# Reshaping a minibinder against the Obg domain

Our target was the Obg domain of the GTPase Obg from Legionella pneumophila.

Target sequence: MKFVDEALIKVEAGKGGNGCLSFRREKFIPRGGPDGGDGGDGGSIYFEASSDLNTLIDFRYTRQYKAENGQSGMGGNCTGKKGEDLTIKVPVGTMVYDADTGELLADISQPGVPMLIAQGGFHGLGNTRYKSSVNRSPRQTTPGSPGESRNLRLELRVL

Starting minibinder: QLSFNKIFFDYLMEQAKEMSPEDWKIFIKAYRKDAKSNPILAEFFEKYEEEIMEKLEEKEEEEQ

Folding the sequences together gives this model.
Amino acid sequence: MKFVDEALIKVEAGKGGNGCLSFRREKFIPRGGPDGGDGGDGGSIYFEASSDLNTLIDFRYTRQYKAENGQSGMGGNCTGKKGEDLTIKVPVGTMVYDADTGELLADISQPGVPMLIAQGGFHGLGNTRYKSSVNRSPRQTTPGSPGESRNLRLELRVL
Amino acid sequence: QLSFNKIFFDYLMEQAKEMSPEDWKIFIKAYRKDAKSNPILAEFFEKYEEEIMEKLEEKEEEEQ
Repeated sequence: MKFVDEALIKVEAGKGGNGCLSFRREKFIPRGGPDGGDGGDGGSIYFEASSDLNTLIDFRYTRQYKAENGQSGMGGNCTGKKGEDLTIKVPVGTMVYDADTGELLADISQPGVPMLIAQGGFHGLGNTRYKSSVNRSPRQTTPGSPGESRNLRLELRVL
Repeated sequence: QLSFNKIFFDYLMEQAKEMSPEDWKIFIKAYRKDAKSNPILAEFFEKYEEEIMEKLEEKEEEEQ
């Protein structure tokens, strides 16, 4: 038998945070200028080899992994916090396939070298970004973009 | 399941449905600026530039 270990998991990168709709509140001014900040970027998913691991057994019990979403923007031009990346440790020599397409995404062979498997979404824009000479108090914002979601087939090569 | 470039392209086109051409230009310009320091966005724009410009032209014609 050339391969003794495999697992099917789902990974989900974080969504970008939404842009904020907000206006400065000033005494005696009914409509202040925009101050809605951008969202934060969503976290990405990486795989990294660890020489301390020699099986894929844990992936048979934990089969869903999600990186953190970016936080929404806030008033006062405050940017939302970036979602944390998730690094998944696997044995040296783990092959990562897209389970839906069959494409080889990565050969995880070197400890300490994280490899991107699912890209996080990008932040949305707060209304401050849409200010212009003709629209000084814009109400336009955009939501964060989705991150990648993948069904993965992990194979551990055994010699 | 969709590649990241297709996911992001679909997101941009979905936002275009509810945005004026002027706001959509601002929206796209923000990500083009980020692409100067983000290789993933740089690759996206390299692949999708023509489709993005075609959508902008289409939106401008609809507004007239």

All structures and binding effects here are computed estimates, which only experiments could confirm.

## Helix 1 and the target's P143–P146 loop

We began with Q1L/F8N/Y11R/I26Y on the binder. Q1 had hydrogen-bonded to target D98 and N151, F8 lay against target F122 and S145, and I26 met target Y130. Y11 covered the target's P143–P146 loop and hydrogen-bonded to the P143 backbone. Under these changes, predicted affinity went down sharply. No reliable pose emerged, perhaps because polar side chains had replaced two interface rings.

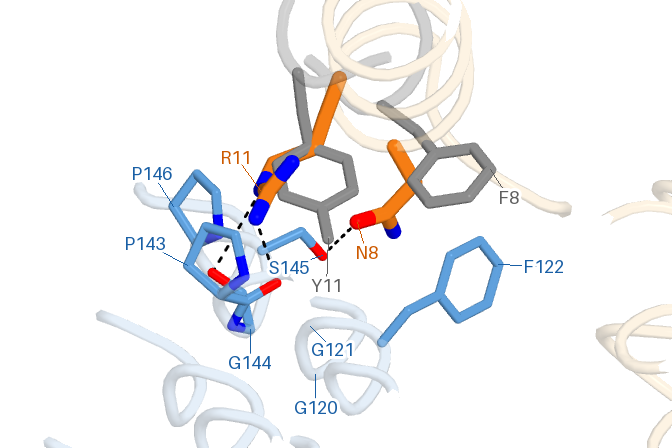
Y11R and F8N near target F122 and P143–P146, with old side chains gray, new ones orange and target residues blue. In every panel, a dashed line is a polar contact in that particular model; the text counts only contacts that most of the models share.

The next variant was Q1M/L2I/Y11F/A30M. Besides Q1 and Y11, it altered L2, which had no lasting contact, and A30, which touched target L125. The substitutions reduced predicted affinity. F11 still covered the loop but lacked the hydrogen-bonding hydroxyl, and M1 lost the glutamine's contacts. Those losses may have outweighed M30's new reach to target R129.

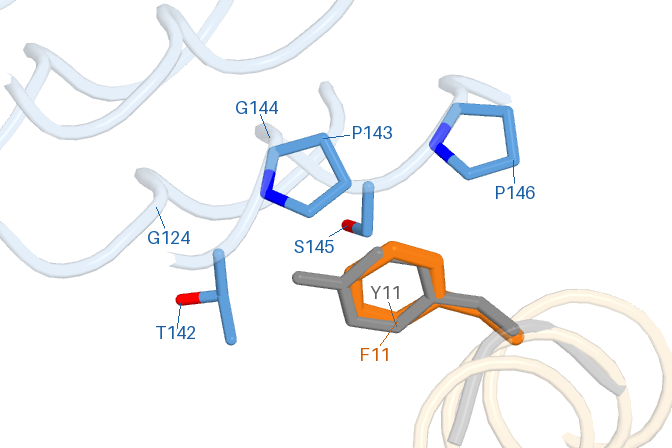
Y11F beside target T142–P146.

In S3Q/Y11R/Q15L/Y31M, the Y11 ring was again replaced. S3 had grazed target E148, Q15 rested on target P143, and Y31 hydrogen-bonded to the backbone of target H123. Adding these changes was expected to make binding much weaker. The complex could not be placed with confidence, plausibly because both tyrosines had lost their hold on the target's backbone.

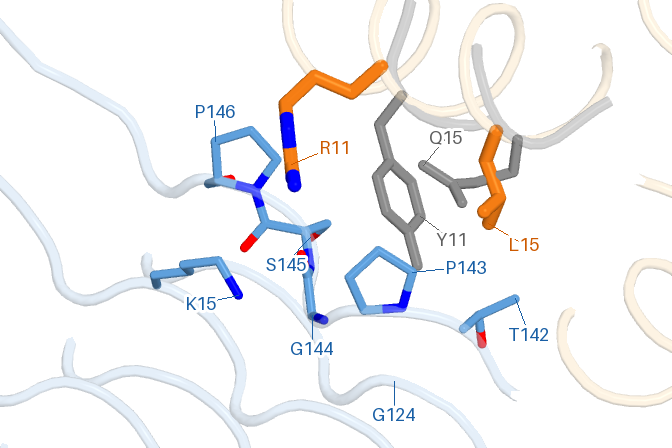
Y11R and Q15L near target T142–P146, with the variant laid onto the parent's pose.

## The surfaces around target F122 and Y130

Then came F4L/I26L/F27Y/A30G. F4 had sat among target Q119, F122 and E148, while F27 touched target L125, Y130 and T142, flanked by I26 and A30. Under this set, modelled affinity fell steeply. L4 and L26 kept their predecessors' contacts, but Y27 lost target Y130, and binder M19 came away from target Y130, Q140 and T142. The added hydroxyl may have fitted poorly, and glycine may have loosened helix 2.

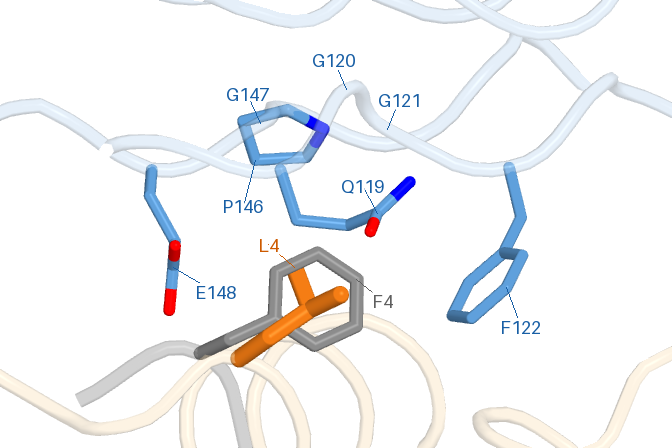
F4L among target Q119, F122 and E148.

S3P/F4M/M19I/L41W altered S3 and F4 near target E148, M19 against target Y130, Q140 and T142, and L41 against target F122. These substitutions lowered predicted affinity. The pose shifted, leaving M4 without a lasting contact and I19 only brushing its partners. W41 reached target Q119 and G121 as well as F122, so its bulk may have helped displace the binder.

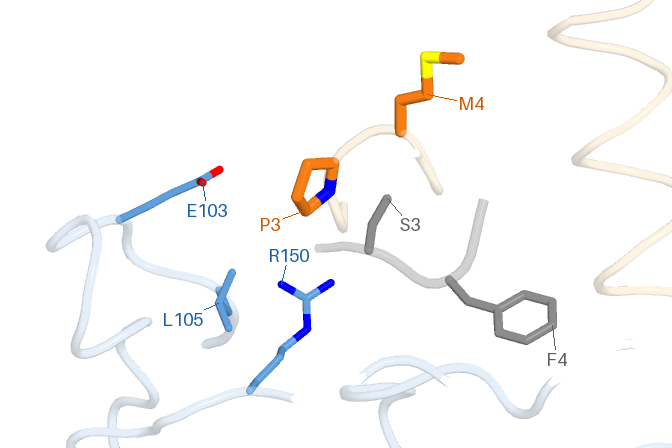
F4M and S3P with target E103, L105 and R150, the old binder laid onto the new pose.

With I7V/Y11K/M19K/I40L, we come to I7, which had touched target P146 and E148, and I40, which touched target Q119. Y11 and M19 had met the target's loop from Q140 to P146. Adding these changes was predicted to make binding far weaker. No dependable pose was found. Lysine is costly to bury, and probably replaced neither the ring nor the methionine well.

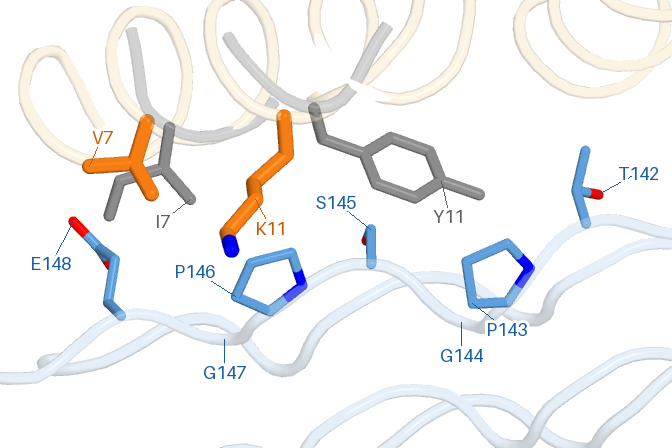
Y11K and I7V near target T142–E148, with the variant laid onto the parent's pose.

L2F/I7A/D23Q/F27Y changed the free L2, I7 beside target P146, and D23 and F27, both against target Y130. Under this combination, computed affinity dropped a long way. Q23 gained a hydrogen bond to target Q140, but A7 fell out of contact and binder F4 lost its backbone bond to target E148. Y27 again missed target Y130, suggesting that tyrosine suited this site poorly.

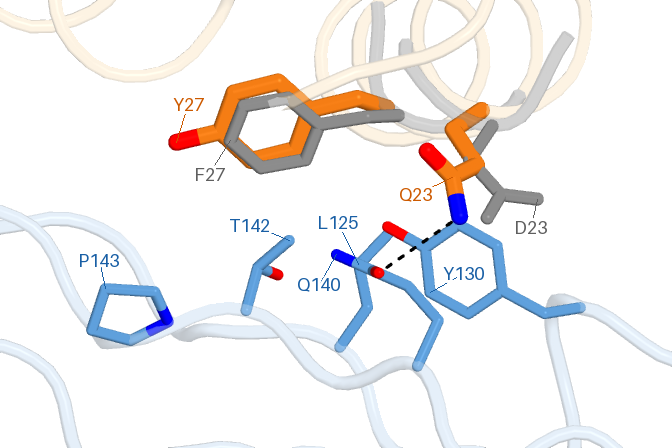
F27Y and D23Q with target L125, Y130, Q140 and T142.

L2S/I7G/M19R/F27W revisited L2, I7 and F27, along with M19, their neighbor on the interface at target Y130. The substitutions greatly reduced predicted affinity. G7 made no lasting contact, and R19 traded its packing for a hydrogen bond to the backbone of target T141. W27 bonded to target T142 but lost Y130. The new polar bonds apparently could not repay the lost packing.

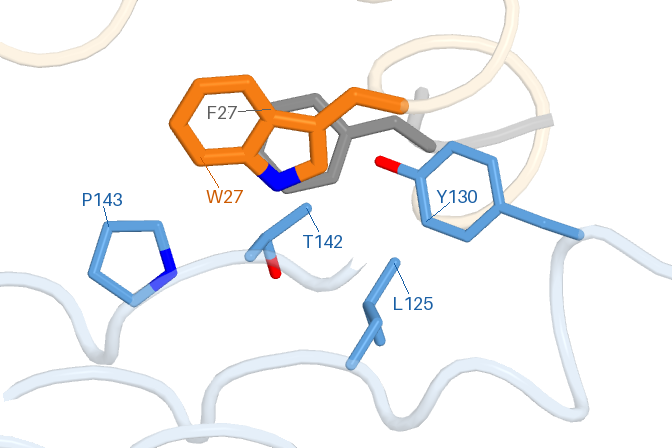
F27W among target L125, Y130, T142 and P143.

Next was Q15L/F27T/A30V/E43S. Q15 had touched target P143, F27 and A30 shared target L125, and E43 had no stable partner. Adding these changes was expected to make binding tighter, and this variant became the parent.

L15 now touched target T142 as well as P143. T27 kept target L125 and hydrogen-bonded to Y130, V30 extended to target R129, and binder Y31 also settled against L125. A smaller residue at 27 may have let its neighbors fit more closely, though no change was tested alone.

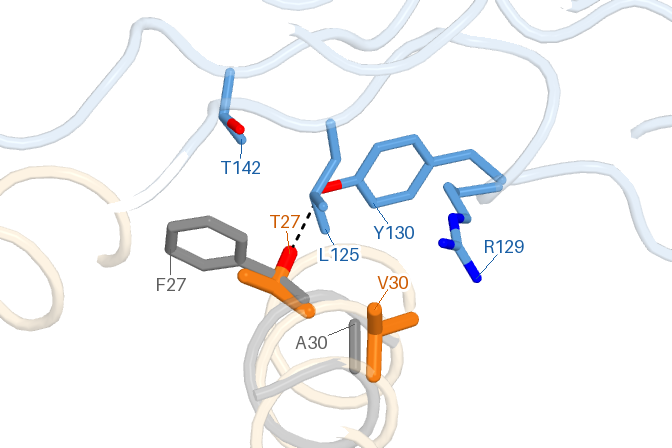
F27T and A30V with target L125, R129, Y130 and T142.

## The flanks of helix 1 and helix 3

On that parent came I7R/L15W/N38S/L41S. I7 and L15 had touched target P146 and P143 respectively, while L41 lay against target F122 and N38 skimmed it. Under these changes, predicted affinity went down heavily. W15 kept the leucine's partners, but R7 lost P146, and both S41 and binder F4 lost F122. Stripping nonpolar cover from that target ring was a likely cost.

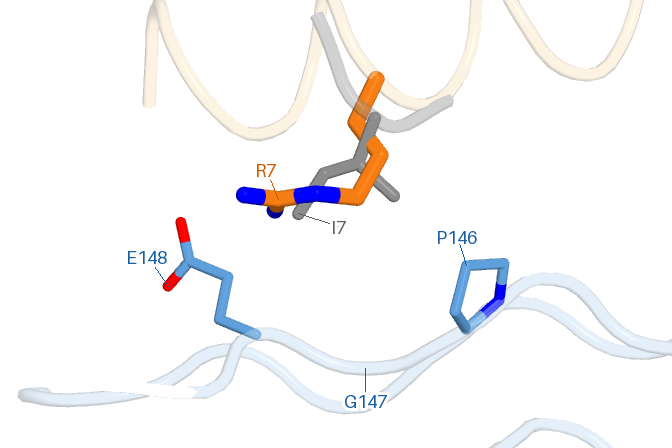
I7R beside target P146, G147 and E148.

I7P/Y11L/E22D/I26T altered I7 and Y11 along the target's P143–E148 stretch, I26 at target Y130, and E22, which grazed target S132 and V134. The substitutions reduced modelled affinity. L11 touched only target P143 and S145, without a hydrogen bond. P7 kept its contacts, but binder F4 lost its own with target Q119 and F122, possibly because proline distorted the helix.

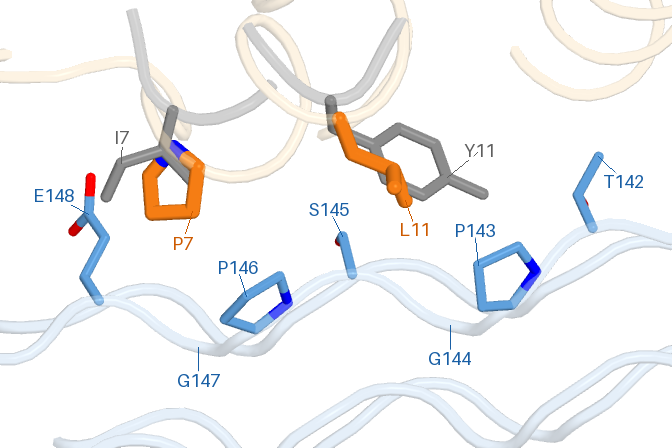
Y11L and I7P along target T142–E148.

In F4L/L15F/I26T/I40K, the outgoing F4 and I40 had shared target Q119 and F122, L15 had met target T142 and P143, and I26 target Y130. Adding these changes was predicted to leave binding about the same, and the parent stayed. L4, F15 and T26 kept the old partners, while K40 retained only F122. These positions seemed to have some latitude, so F4L was unlikely to explain the earlier steep fall by itself.

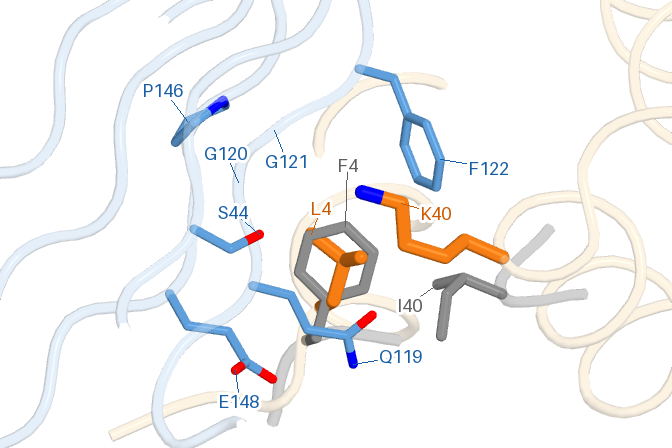
F4L and I40K near target Q119, F122 and E148.

Q1V/L15F/D34N/I40M paired the same change at 15 with others at Q1, by now only brushing target R150, D34, brushing target H123, and I40. Under this set, predicted affinity went down. V1 and N34 made only glancing contacts, and M40 lost target F122. Binder M19 lost target Y130 and T142, but it had also done so in the neutral variant, so the contacts did not clearly explain the decline.

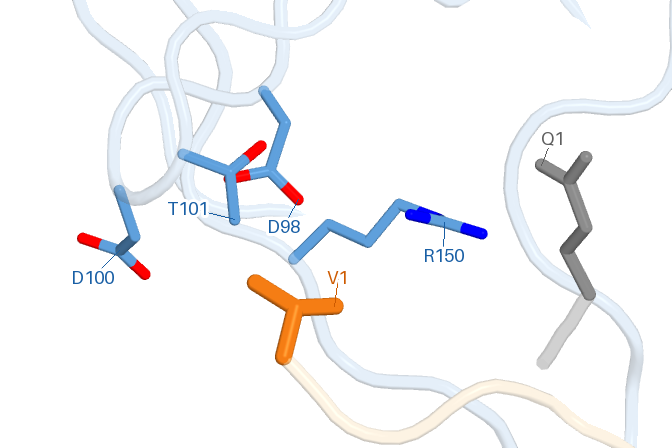
Q1V near target D98, D100 and R150, with the old binder laid onto the new pose.

## Helix 2 near target H123, and the loop again

K6E/P21A/D34E/K47Q changed three residues with no lasting target contact, plus D34 at the edge of target H123. The substitutions enhanced predicted affinity, and this variant became the parent. E34 hydrogen-bonded to H123, despite lying near the like charge of target D38. Glutamate's extra length probably allowed that bond. The other three stayed off the interface, though they could have contributed through the binder's fold or overall charge.

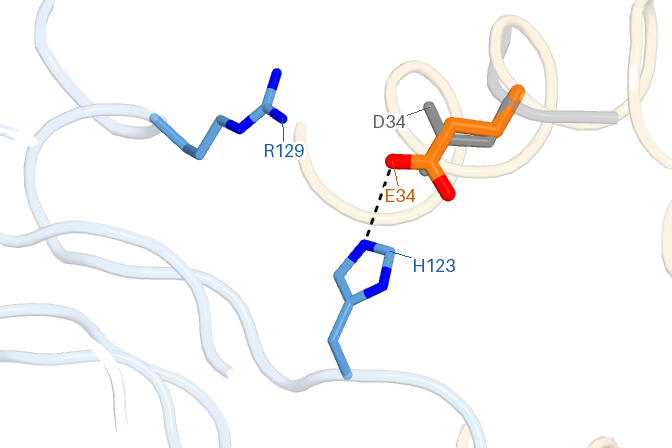
D34E near target H123 and R129.

We then had Y11W/T27I/V30I/L41W. Y11 had bonded to the backbone of target P143 and T27 to target Y130, while V30 touched target L125 and R129, and L41 target F122. Adding these changes was expected to make binding much weaker. W11 covered the loop but bonded to target G144 instead, and I27 could not hydrogen-bond to Y130. Binder L15 and M19 both lost target T142, hinting that the larger side chains disturbed the fit.

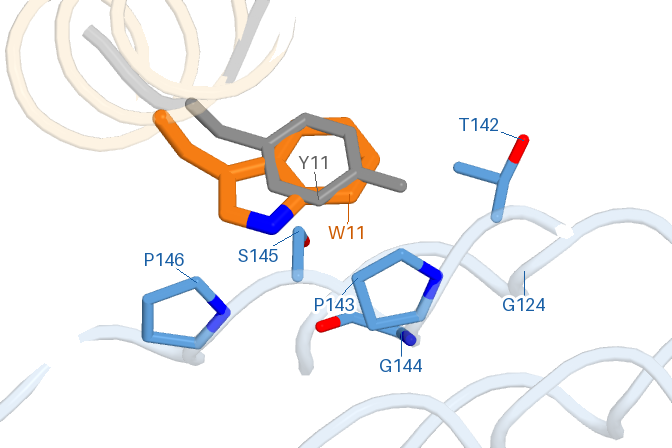
Y11W beside target T142–P146.

F4M/I7L/Y11L/E34M replaced F4, I7 and Y11, which had lined target F122 and P143–E148, and E34, which had bonded to target H123. Under these changes, computed affinity declined. M4 kept its partners, but L7 lost target P146, L11 touched only target S145, and M34 met H123 without a hydrogen bond. Nonpolar character alone seemed no substitute for the original shapes and polar groups.

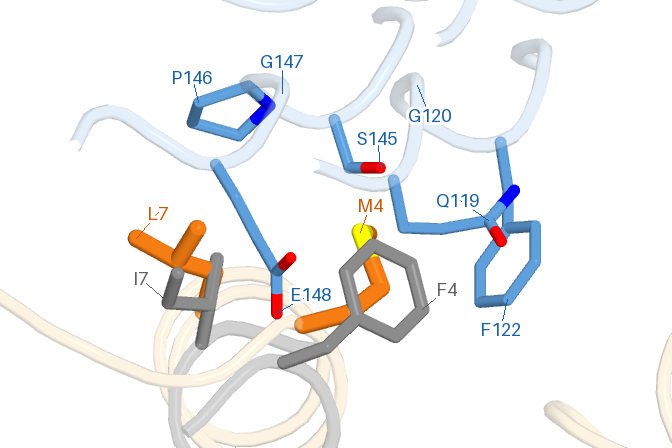
F4M and I7L near target Q119, F122 and S145–E148.

F4A/Y11R/L15F/V30I altered F4 at target F122, Y11 and L15 at target P143, and V30 at target L125. The substitutions cut predicted affinity severely. F15 and I30 kept their contacts, but A4 no longer reached F122. R11 bonded to the backbone of target G144 and lost P143, again suggesting that a flexible, charged chain could not do the tyrosine's job.

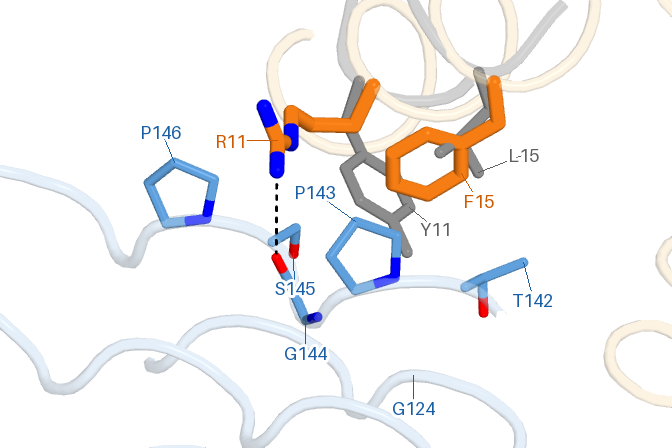
Y11R and L15F beside target T142–P146.

## What this target wants from a binder

The best design overall carried Q15L/F27T/A30V/E43S and K6E/P21A/D34E/K47Q. It had a confidently modelled interface and was predicted to bind more tightly than the start.

Final sequence: QLSFNEIFFDYLMELAKEMSAEDWKITIKVYRKEAKSNPILASFFEQYEEEIMEKLEEKEEEEQ

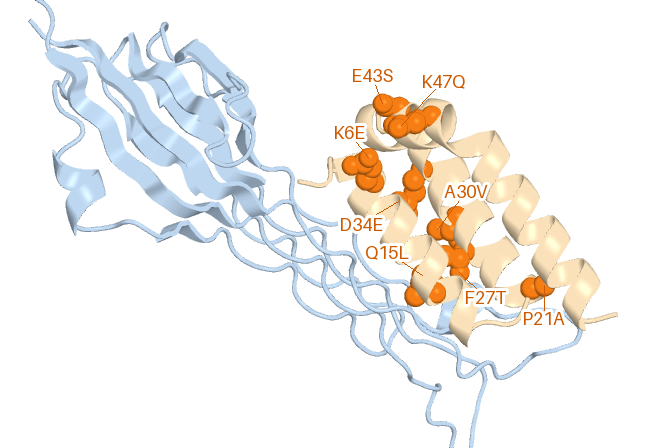
The final complex, with the target pale blue, the binder pale orange and the side chains that differ from the start as orange spheres.

Every variant changed several residues, so our lessons were inferences. Along helix 1, the predictions favored tyrosine at binder position 11, lying over target P143–P146 and bonding to the P143 backbone. Every variant that replaced it fared worse, as did every one that replaced I7 beside target P146. Leucine suited position 15, against target T142 and P143.

Around target F122, the predictions favored nonpolar cover from binder F4, F8, I40 and L41, with leucine at 4 and lysine at 40 tolerated in one combination. Around target L125 and Y130, they favored keeping binder M19, D23 and I26, with a small hydrogen-bonding threonine at 27 and valine at 30. At target H123, they favored hydrogen bonds from binder Y31 and E34.

The changes to avoid, on these predictions, were positive charges at binder positions 7, 11 and 19, tiny side chains at 4, 7 and 41, and tyrosine or tryptophan at 27. Tryptophan at 11, 15 or 41 also appeared only in variants predicted to bind more weakly.